Target, a TetR-like C-terminal domain-containing protein from Bacillaceae: MHLTSNAIKIFAHVEKHSKFYALIVKSKVLNSFQSEICTTLKTLALEDLIAKRTDLTVDPHLLASFYSYAIYGIILEWINGGFKHSSIFMAEQLLEIIKMKRGNL

Starting nanobody, numbered sequentially: QVQLQESGGGLVQPGGSLRLSCAASGSILSKASMGWYRQAPGKQREPVAISAAGGITYYAEPVKGRFTISRDNAQNKVYLQMNSLKPEDTAVYYCWLLNLLSFEESWGQGTQVTVSS

Predicted starting complex, target first:
Amino acid sequence: MHLTSNAIKIFAHVEKHSKFYALIVKSKVLNSFQSEICTTLKTLALEDLIAKRTDLTVDPHLLASFYSYAIYGIILEWINGGFKHSSIFMAEQLLEIIKMKRGNL
Amino acid sequence: QVQLQESGGGLVQPGGSLRLSCAASGSILSKASMGWYRQAPGKQREPVAISAAGGITYYAEPVKGRFTISRDNAQNKVYLQMNSLKPEDTAVYYCWLLNLLSFEESWGQGTQVTVSS
Repeated sequence: MHLTSNAIKIFAHVEKHSKFYALIVKSKVLNSFQSEICTTLKTLALEDLIAKRTDLTVDPHLLASFYSYAIYGIILEWINGGFKHSSIFMAEQLLEIIKMKRGNL
Repeated sequence: QVQLQESGGGLVQPGGSLRLSCAASGSILSKASMGWYRQAPGKQREPVAISAAGGITYYAEPVKGRFTISRDNAQNKVYLQMNSLKPEDTAVYYCWLLNLLSFEESWGQGTQVTVSS
């Protein structure tokens, strides 16, 4: 996965609307928010990660699901930590995490 | 591209009420989050009330209990009932939509709400 327009768009969007996302995370209905955002993140992961990689040994839907929850977790940490890092840094860290997995092969 | 048009703003005395309406056009809407932001003079635009696609609503703390968001998916409209208005509520109110499939957003042109004696 490259540092793609979708990765940049996700983190830039969350940063732009930081007060909105902080509001949602603090709500009593966090599980409903998680479900909606992870569905979108799975769709974006299928577009960027799986459609551009032709020789996957893993079920692409499982891989997309894995990344959707991982990205959600990183977003949640960022929000709960007060948005300490820029959106570009967050997108770059996601890419580096993905590279580390491939580099251990 | 979704177009959003607000209406219902105006001048009201403290303690009064207003109902804002936003009509959405273009392709949308059952999967969109919709809501309202406001921008007071010299301030950053901030979220006020959000109606998520699943029907769950979120409110900024200063308006909780006073403002109520509702939506009519059949007519592609979202409403903001604003009760017990305070001078601090004076702002331009913007309708907002987030497409959950693309994370692309749309904004209305805004409607002025002024709360003063």

All structures and binding outcomes here are computer predictions, not measurements.

## Variant 1

Q: What does p.Leu100Asn + p.Ser102Gln + p.Glu105Gln do in the nanobody's CDR3?

A: The modelled interface deteriorates, and no reliable pose emerges. Glutamine lacks the charge that pairs Glu105 with target Lys16, a possible cause. The starting sequence remains the working design.

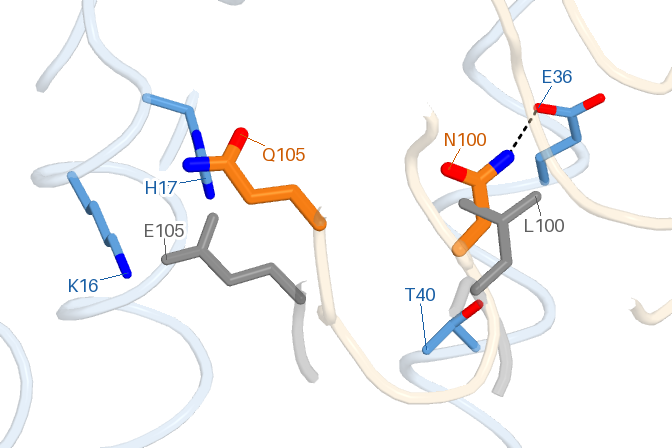
p.Leu100Asn + p.Glu105Gln near target Lys16, His17, Glu36 and Thr40, with old side chains gray, new ones orange and target residues blue. Dashes in these pictures mark polar contacts in a single prediction; the discussion ignores those that don't recur across predictions.

## Variant 2

Q: How does p.Ser33Ile + p.Tyr58Glu fare, in CDR1 and CDR2 respectively?

A: Predicted affinity increases greatly, making this the working design. Where serine had no stable contact, Ile33 meets target Phe20 and Phe33, plausibly burying their greasy rings. Glu58 keeps target Leu23 but gives up tyrosine's contacts with Ile24, Ser27 and Val29. Neither replacement can be credited alone.

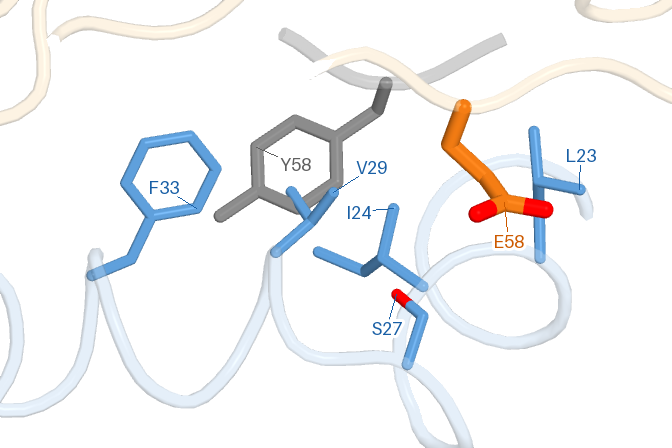
p.Tyr58Glu near target Leu23, Ile24, Ser27 and Val29.

## Variant 3

Q: What follows from p.Leu98Met + p.Leu101Thr + p.Phe103Asn in CDR3?

A: The modelled interface holds level, and the working design stays. Met98 adds target His17 to its His13 contact, while Asn103 loses Thr40 and only grazes His13. Gains and losses may cancel.

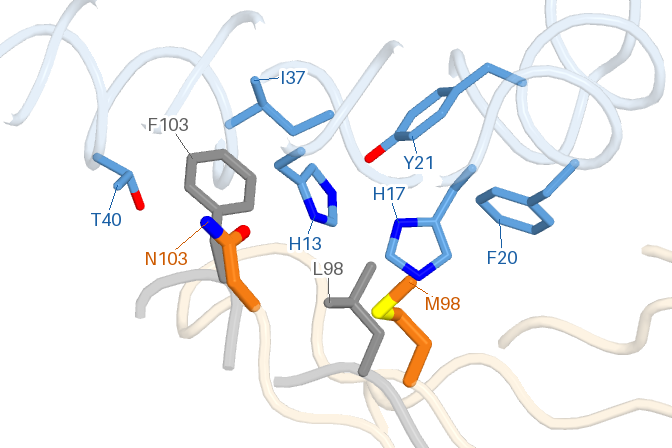
p.Phe103Asn + p.Leu98Met near target His13, His17 and Thr40.

## Variant 4

Q: What about p.Ile33Thr + p.Glu58Phe + p.Leu100Val, one in each CDR?

A: It is far inferior by the score, lacks a dependable pose and is dropped. Smaller side chains at binder positions 33 and 100 may cover target Phe20 and Phe33 less well.

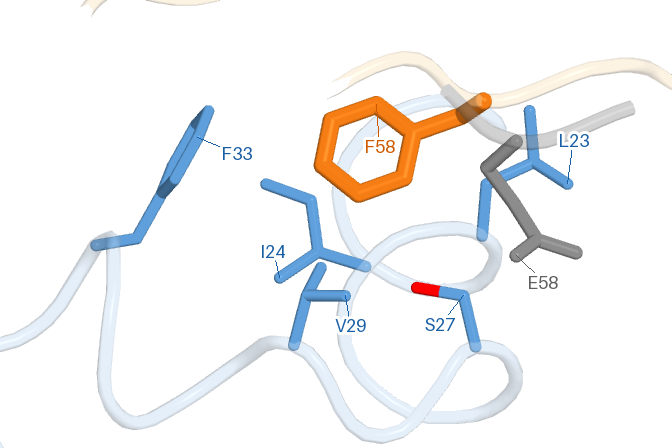
p.Glu58Phe near target Leu23, Ile24 and Ser27.

## Variant 5

Q: What happens with p.Glu58Lys + p.Phe103His, in CDR2 and CDR3?

A: Predicted affinity decreases sharply, and the pair is discarded. The pose is uncertain. Since binder position 103 tolerated asparagine in variant 3, suspicion falls on the charge reversal at 58, near target Lys28.

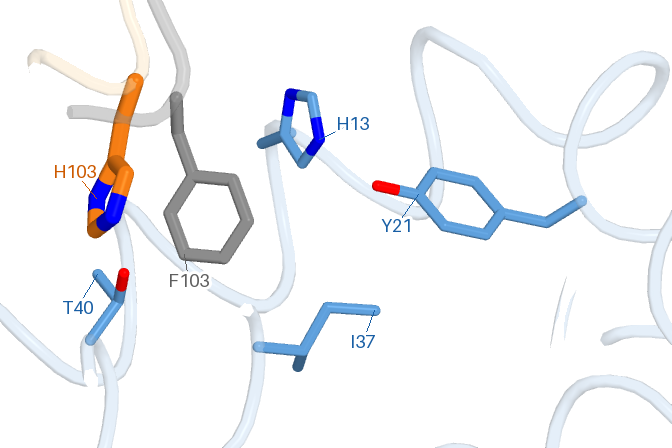
p.Phe103His, laid onto the earlier design's pose, near target His13 and Thr40.

## Variant 6

Q: How does CDR2 respond to p.Ile50Asp + p.Ile56Thr + p.Tyr59Arg?

A: The modelled interface deteriorates badly, with no trustworthy pose, so nothing is kept. The isoleucines lay against target Phe20 and Val29, nonpolar surfaces that probably suit polar replacements poorly, especially charged aspartate.

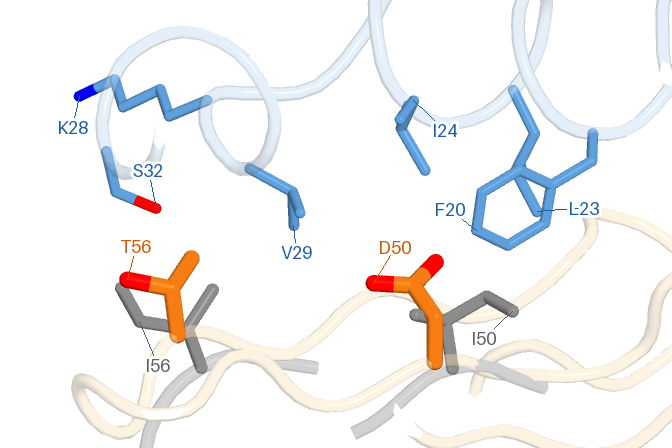
p.Ile50Asp + p.Ile56Thr near target Phe20 and Val29.

## Variant 7

Q: What comes of p.Ile33Leu + p.Ile50Arg, in CDR1 and CDR2?

A: A large decrease in predicted affinity rules it out. Both residues still touch target Phe20, but the pose moves, Leu33 trades target Phe33 for Ile24, and framework Pro47 leaves target Lys19 and Phe20. Arginine's charge may sit badly on this hydrophobic patch.

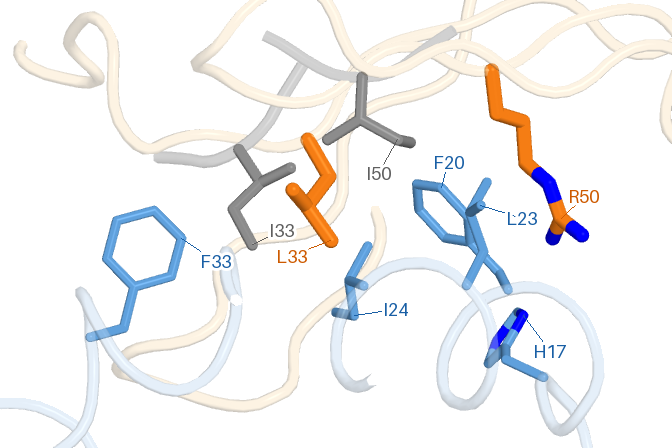
p.Ile33Leu + p.Ile50Arg near target Phe20, Ile24 and Phe33.

## Variant 8

Q: What does p.Leu101Ala + p.Glu105Asp do in CDR3?

A: The modelled interface improves, and both replacements enter the working design. Asp105 keeps the salt bridge to target Lys16 and the hydrogen bond to His17, and now also rests against that ring. The shorter acid may fit more snugly. Ala101, like leucine, only brushes target Thr40.

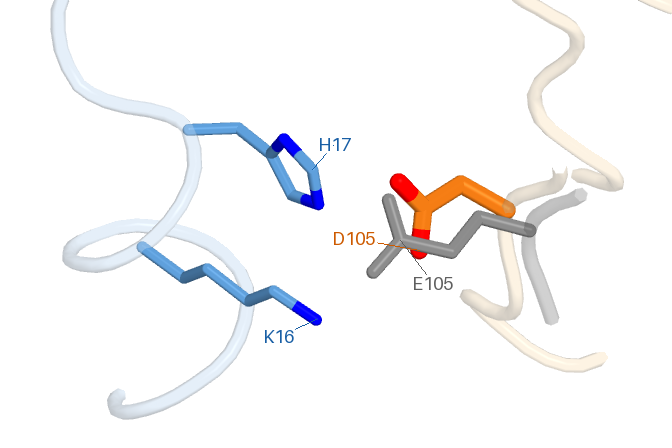
p.Glu105Asp near target Lys16 and His17.

## Variant 9

Q: How does p.Ile33Leu + p.Glu58Tyr fare, in CDR1 and CDR2?

A: It is much inferior by the score and is set aside. Leu33 still meets target Phe20 and Phe33, while Tyr58 keeps Leu23 but loses Ser27. That small difference hardly explains the drop; isoleucine's shape or glutamate's charge may matter.

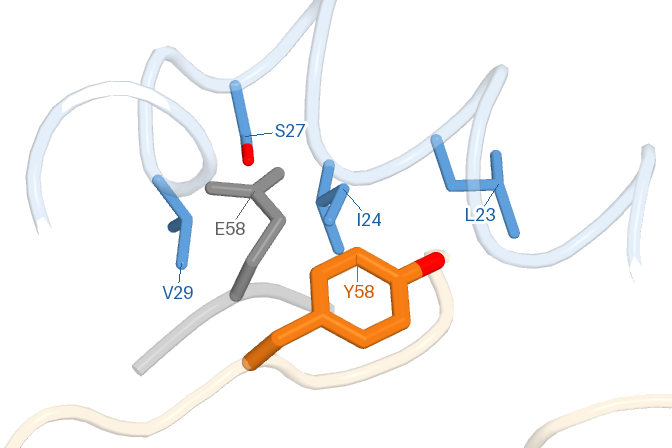
p.Glu58Tyr near target Leu23 and Ser27.

## Variant 10

Q: What about p.Lys31His + p.Ile56Val, also in CDR1 and CDR2?

A: Predicted affinity is essentially unchanged, as is the working design. His31 leans on target Glu36, which lysine only skimmed. Val56 keeps target Lys28 and Val29 and adds Ser32, suggesting that a smaller hydrophobic residue suffices.

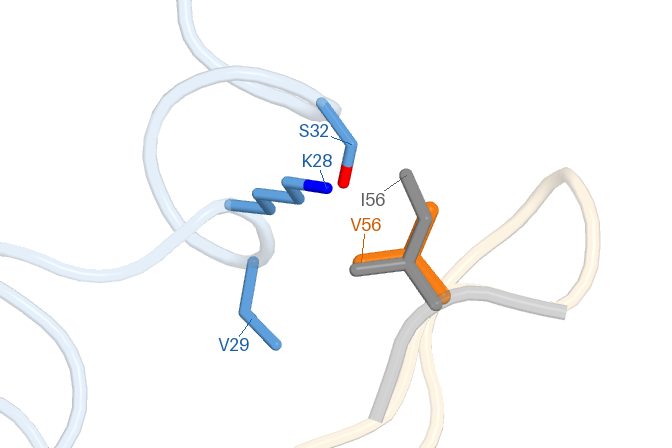
p.Ile56Val near target Lys28, Val29 and Ser32.

## Variant 11

Q: What follows from p.Ala52Ile + p.Ala53Ile + p.Gly54Ser in CDR2?

A: Predicted affinity increases, and all three are carried forward. The old residues made little contact. Now Ile52 lies against target Ser32, Phe33 and Glu36, while Ile53 and Ser54 form backbone hydrogen bonds with Glu36. Together they appear to fill unused space.

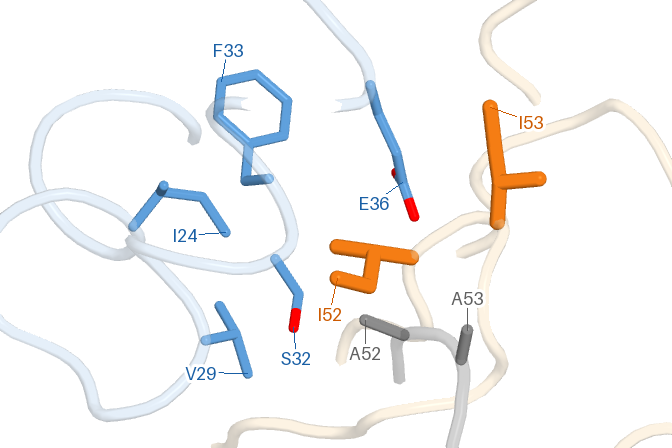
p.Ala52Ile + p.Ala53Ile near target Ser32, Phe33 and Glu36.

## Variant 12

Q: What happens with p.Ser54Pro + p.Phe103Tyr, in CDR2 and CDR3?

A: The modelled interface deteriorates steeply, and the pair is rejected. Proline, which has no backbone NH, loses the bond to target Glu36. Tyr103 hydrogen-bonds to target Thr40 but leaves Lys9, Ile10 and Leu44, perhaps because its hydroxyl suits that largely nonpolar site poorly.

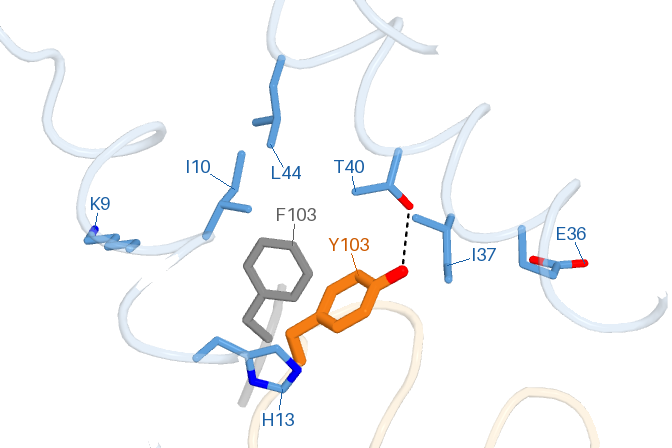
p.Phe103Tyr near target Lys9, Ile10, Thr40 and Leu44.

## Variant 13

Q: What does p.Ile33Gln + p.Ile50Lys + p.Leu98Arg do across the three CDRs?

A: Predicted affinity decreases greatly, no credible pose appears, and the working design stands. The isoleucines covered target Phe20, Leu23, Ile24 and Phe33, and Leu98 touched His13. Burying polar or charged groups there is probably costly.

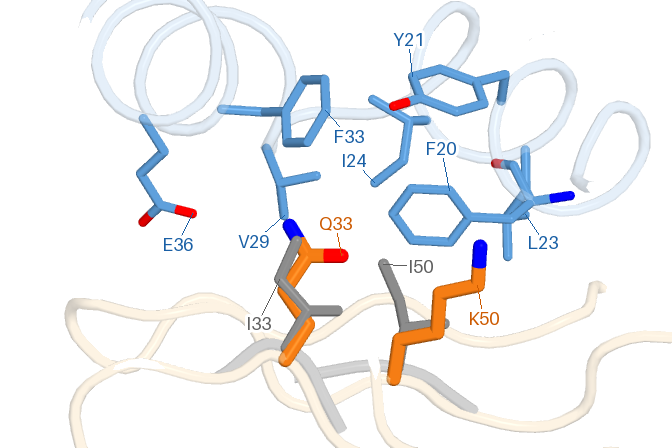
p.Ile50Lys + p.Ile33Gln, laid onto the earlier design's pose, near target Phe20, Leu23, Ile24 and Phe33.

## Variant 14

Q: How does p.Ile53Glu + p.Leu100His + p.Phe103Thr fare, in CDR2 and CDR3?

A: By the score it is far inferior, and it goes no further. Glu53 brings a negative charge beside target Glu36, likely repelling it. His100 loses target Phe33, Ile37 and the backbone bond to Thr40, while Thr103 retains only His13.

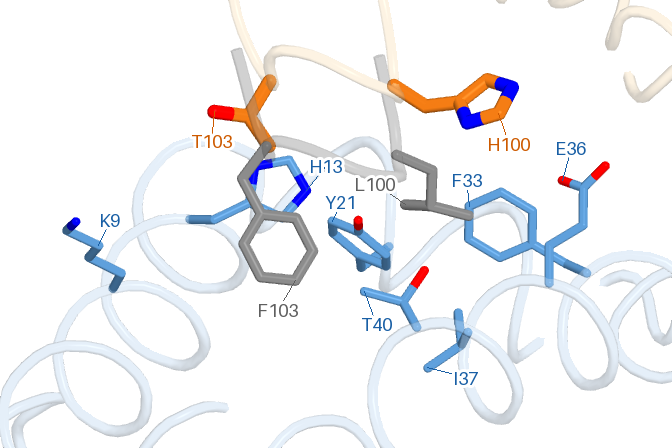
p.Leu100His + p.Phe103Thr near target His13, Phe33, Ile37 and Thr40.

## Variant 15

Q: What comes of p.Ile53Tyr + p.Leu98Gln, in CDR2 and CDR3?

A: The modelled interface deteriorates markedly, so neither is retained. Gln98 gains hydrogen bonds to target His13 and Tyr21, but Tyr53 loses the backbone bond to Glu36, and Ile52 parts from target Ser32 and Glu36. The bulky ring may dislodge CDR2.

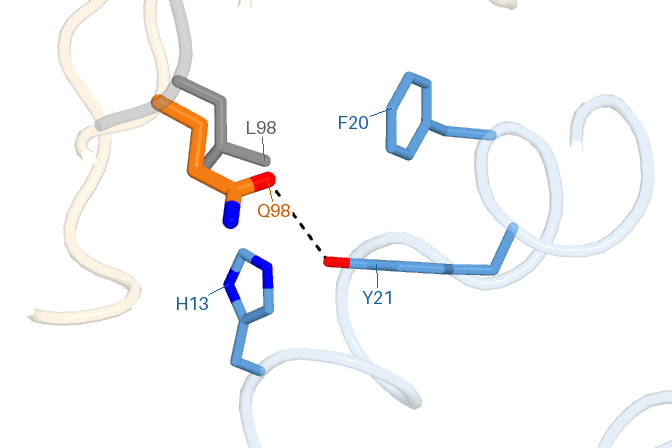
p.Leu98Gln near target His13 and Tyr21.

## Variant 16

Q: What about p.Ser102Tyr + p.Phe103Asn in CDR3?

A: Predicted affinity decreases heavily, and both are discarded. Tyr102 loses serine's backbone bond to target Lys9. Asn103 hydrogen-bonds to target His13 but abandons Lys9, Ile10, Thr40 and Leu44. Asparagine was tolerated in variant 3, when Phe103 touched less, so its cost may depend on context, or Tyr102 may be responsible.

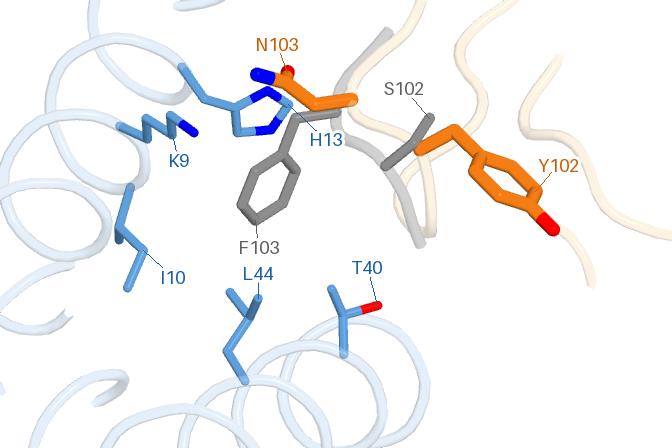
p.Phe103Asn + p.Ser102Tyr near target Lys9, Ile10, His13 and Leu44.

## Variant 17

Q: What follows from p.Ser54Leu + p.Leu98Tyr + p.Ser102Lys, in CDR2 and CDR3?

A: It proves much inferior by the score and is left behind. Tyr98 reaches target Phe20 and hydrogen-bonds to Tyr21, but Leu54 and Lys102 lose the serines' backbone bonds to target Glu36 and Lys9. Ile50 also leaves target Leu23 and Ile24, suggesting that the added bulk unseats the binder.

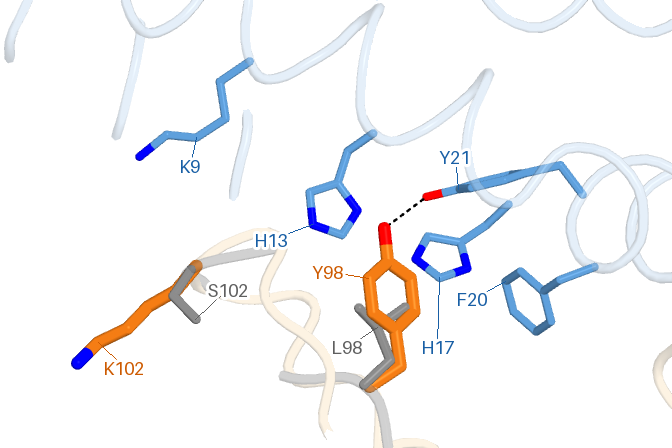
p.Leu98Tyr + p.Ser102Lys near target Lys9, Phe20 and Tyr21.

## Variant 18

Q: What does p.Leu29Ile + p.Ile56Ala + p.Tyr59Asp do in CDR1 and CDR2?

A: The modelled interface improves, giving a new working design. Ala56 still touches target Val29, Asp59 skims Leu23 as tyrosine did, and binder position 29 still has no lasting contact. These contacts do not explain the gain.

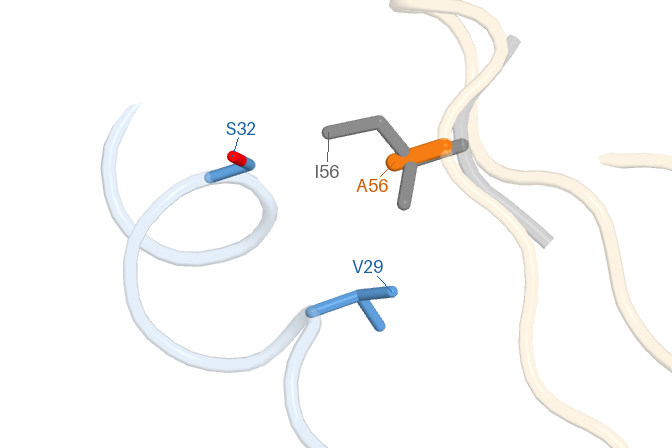
p.Ile56Ala near target Val29 and Ser32.

## The best design

Variant 18 is the best overall, with a confidently modelled interface far superior to the start by the score: QVQLQESGGGLVQPGGSLRLSCAASGSIISKAIMGWYRQAPGKQREPVAISIISGATEDAEPVKGRFTISRDNAQNKVYLQMNSLKPEDTAVYYCWLLNLASFEDSWGQGTQVTVSS

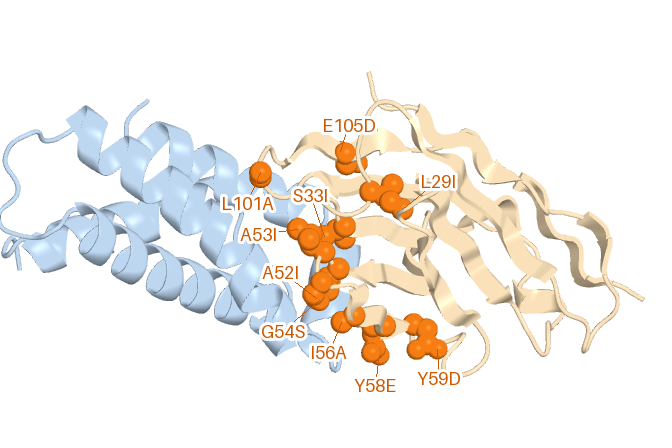
The final complex, target pale blue and binder pale orange, with side chains that differ from the start as orange spheres.

## What the target wants

The predictions favor a hydrophobic center: binder isoleucines at 33, 50 and 52, with Trp96, cover the target patch around Phe20, Leu23, Ile24 and Phe33. In CDR3, Leu98 meets target His13, Leu100 meets Glu36 and Ile37, and Phe103 spans Ile10, His13, Thr40 and Leu44.

Around these, they favor binder acids facing target lysines, Asp105 with Lys16 and Glu58 with Lys28, and backbone hydrogen bonds from Ile53 and Ser54 to target Glu36. Alanine suffices at binder positions 56 and 101.

They disfavor charge at binder position 50, an acid facing target Glu36, large residues in place of binder Ser54 or Ser102, and trading hydrophobic coverage for isolated hydrogen bonds. Because replacements always came in groups, each preference remains an inference.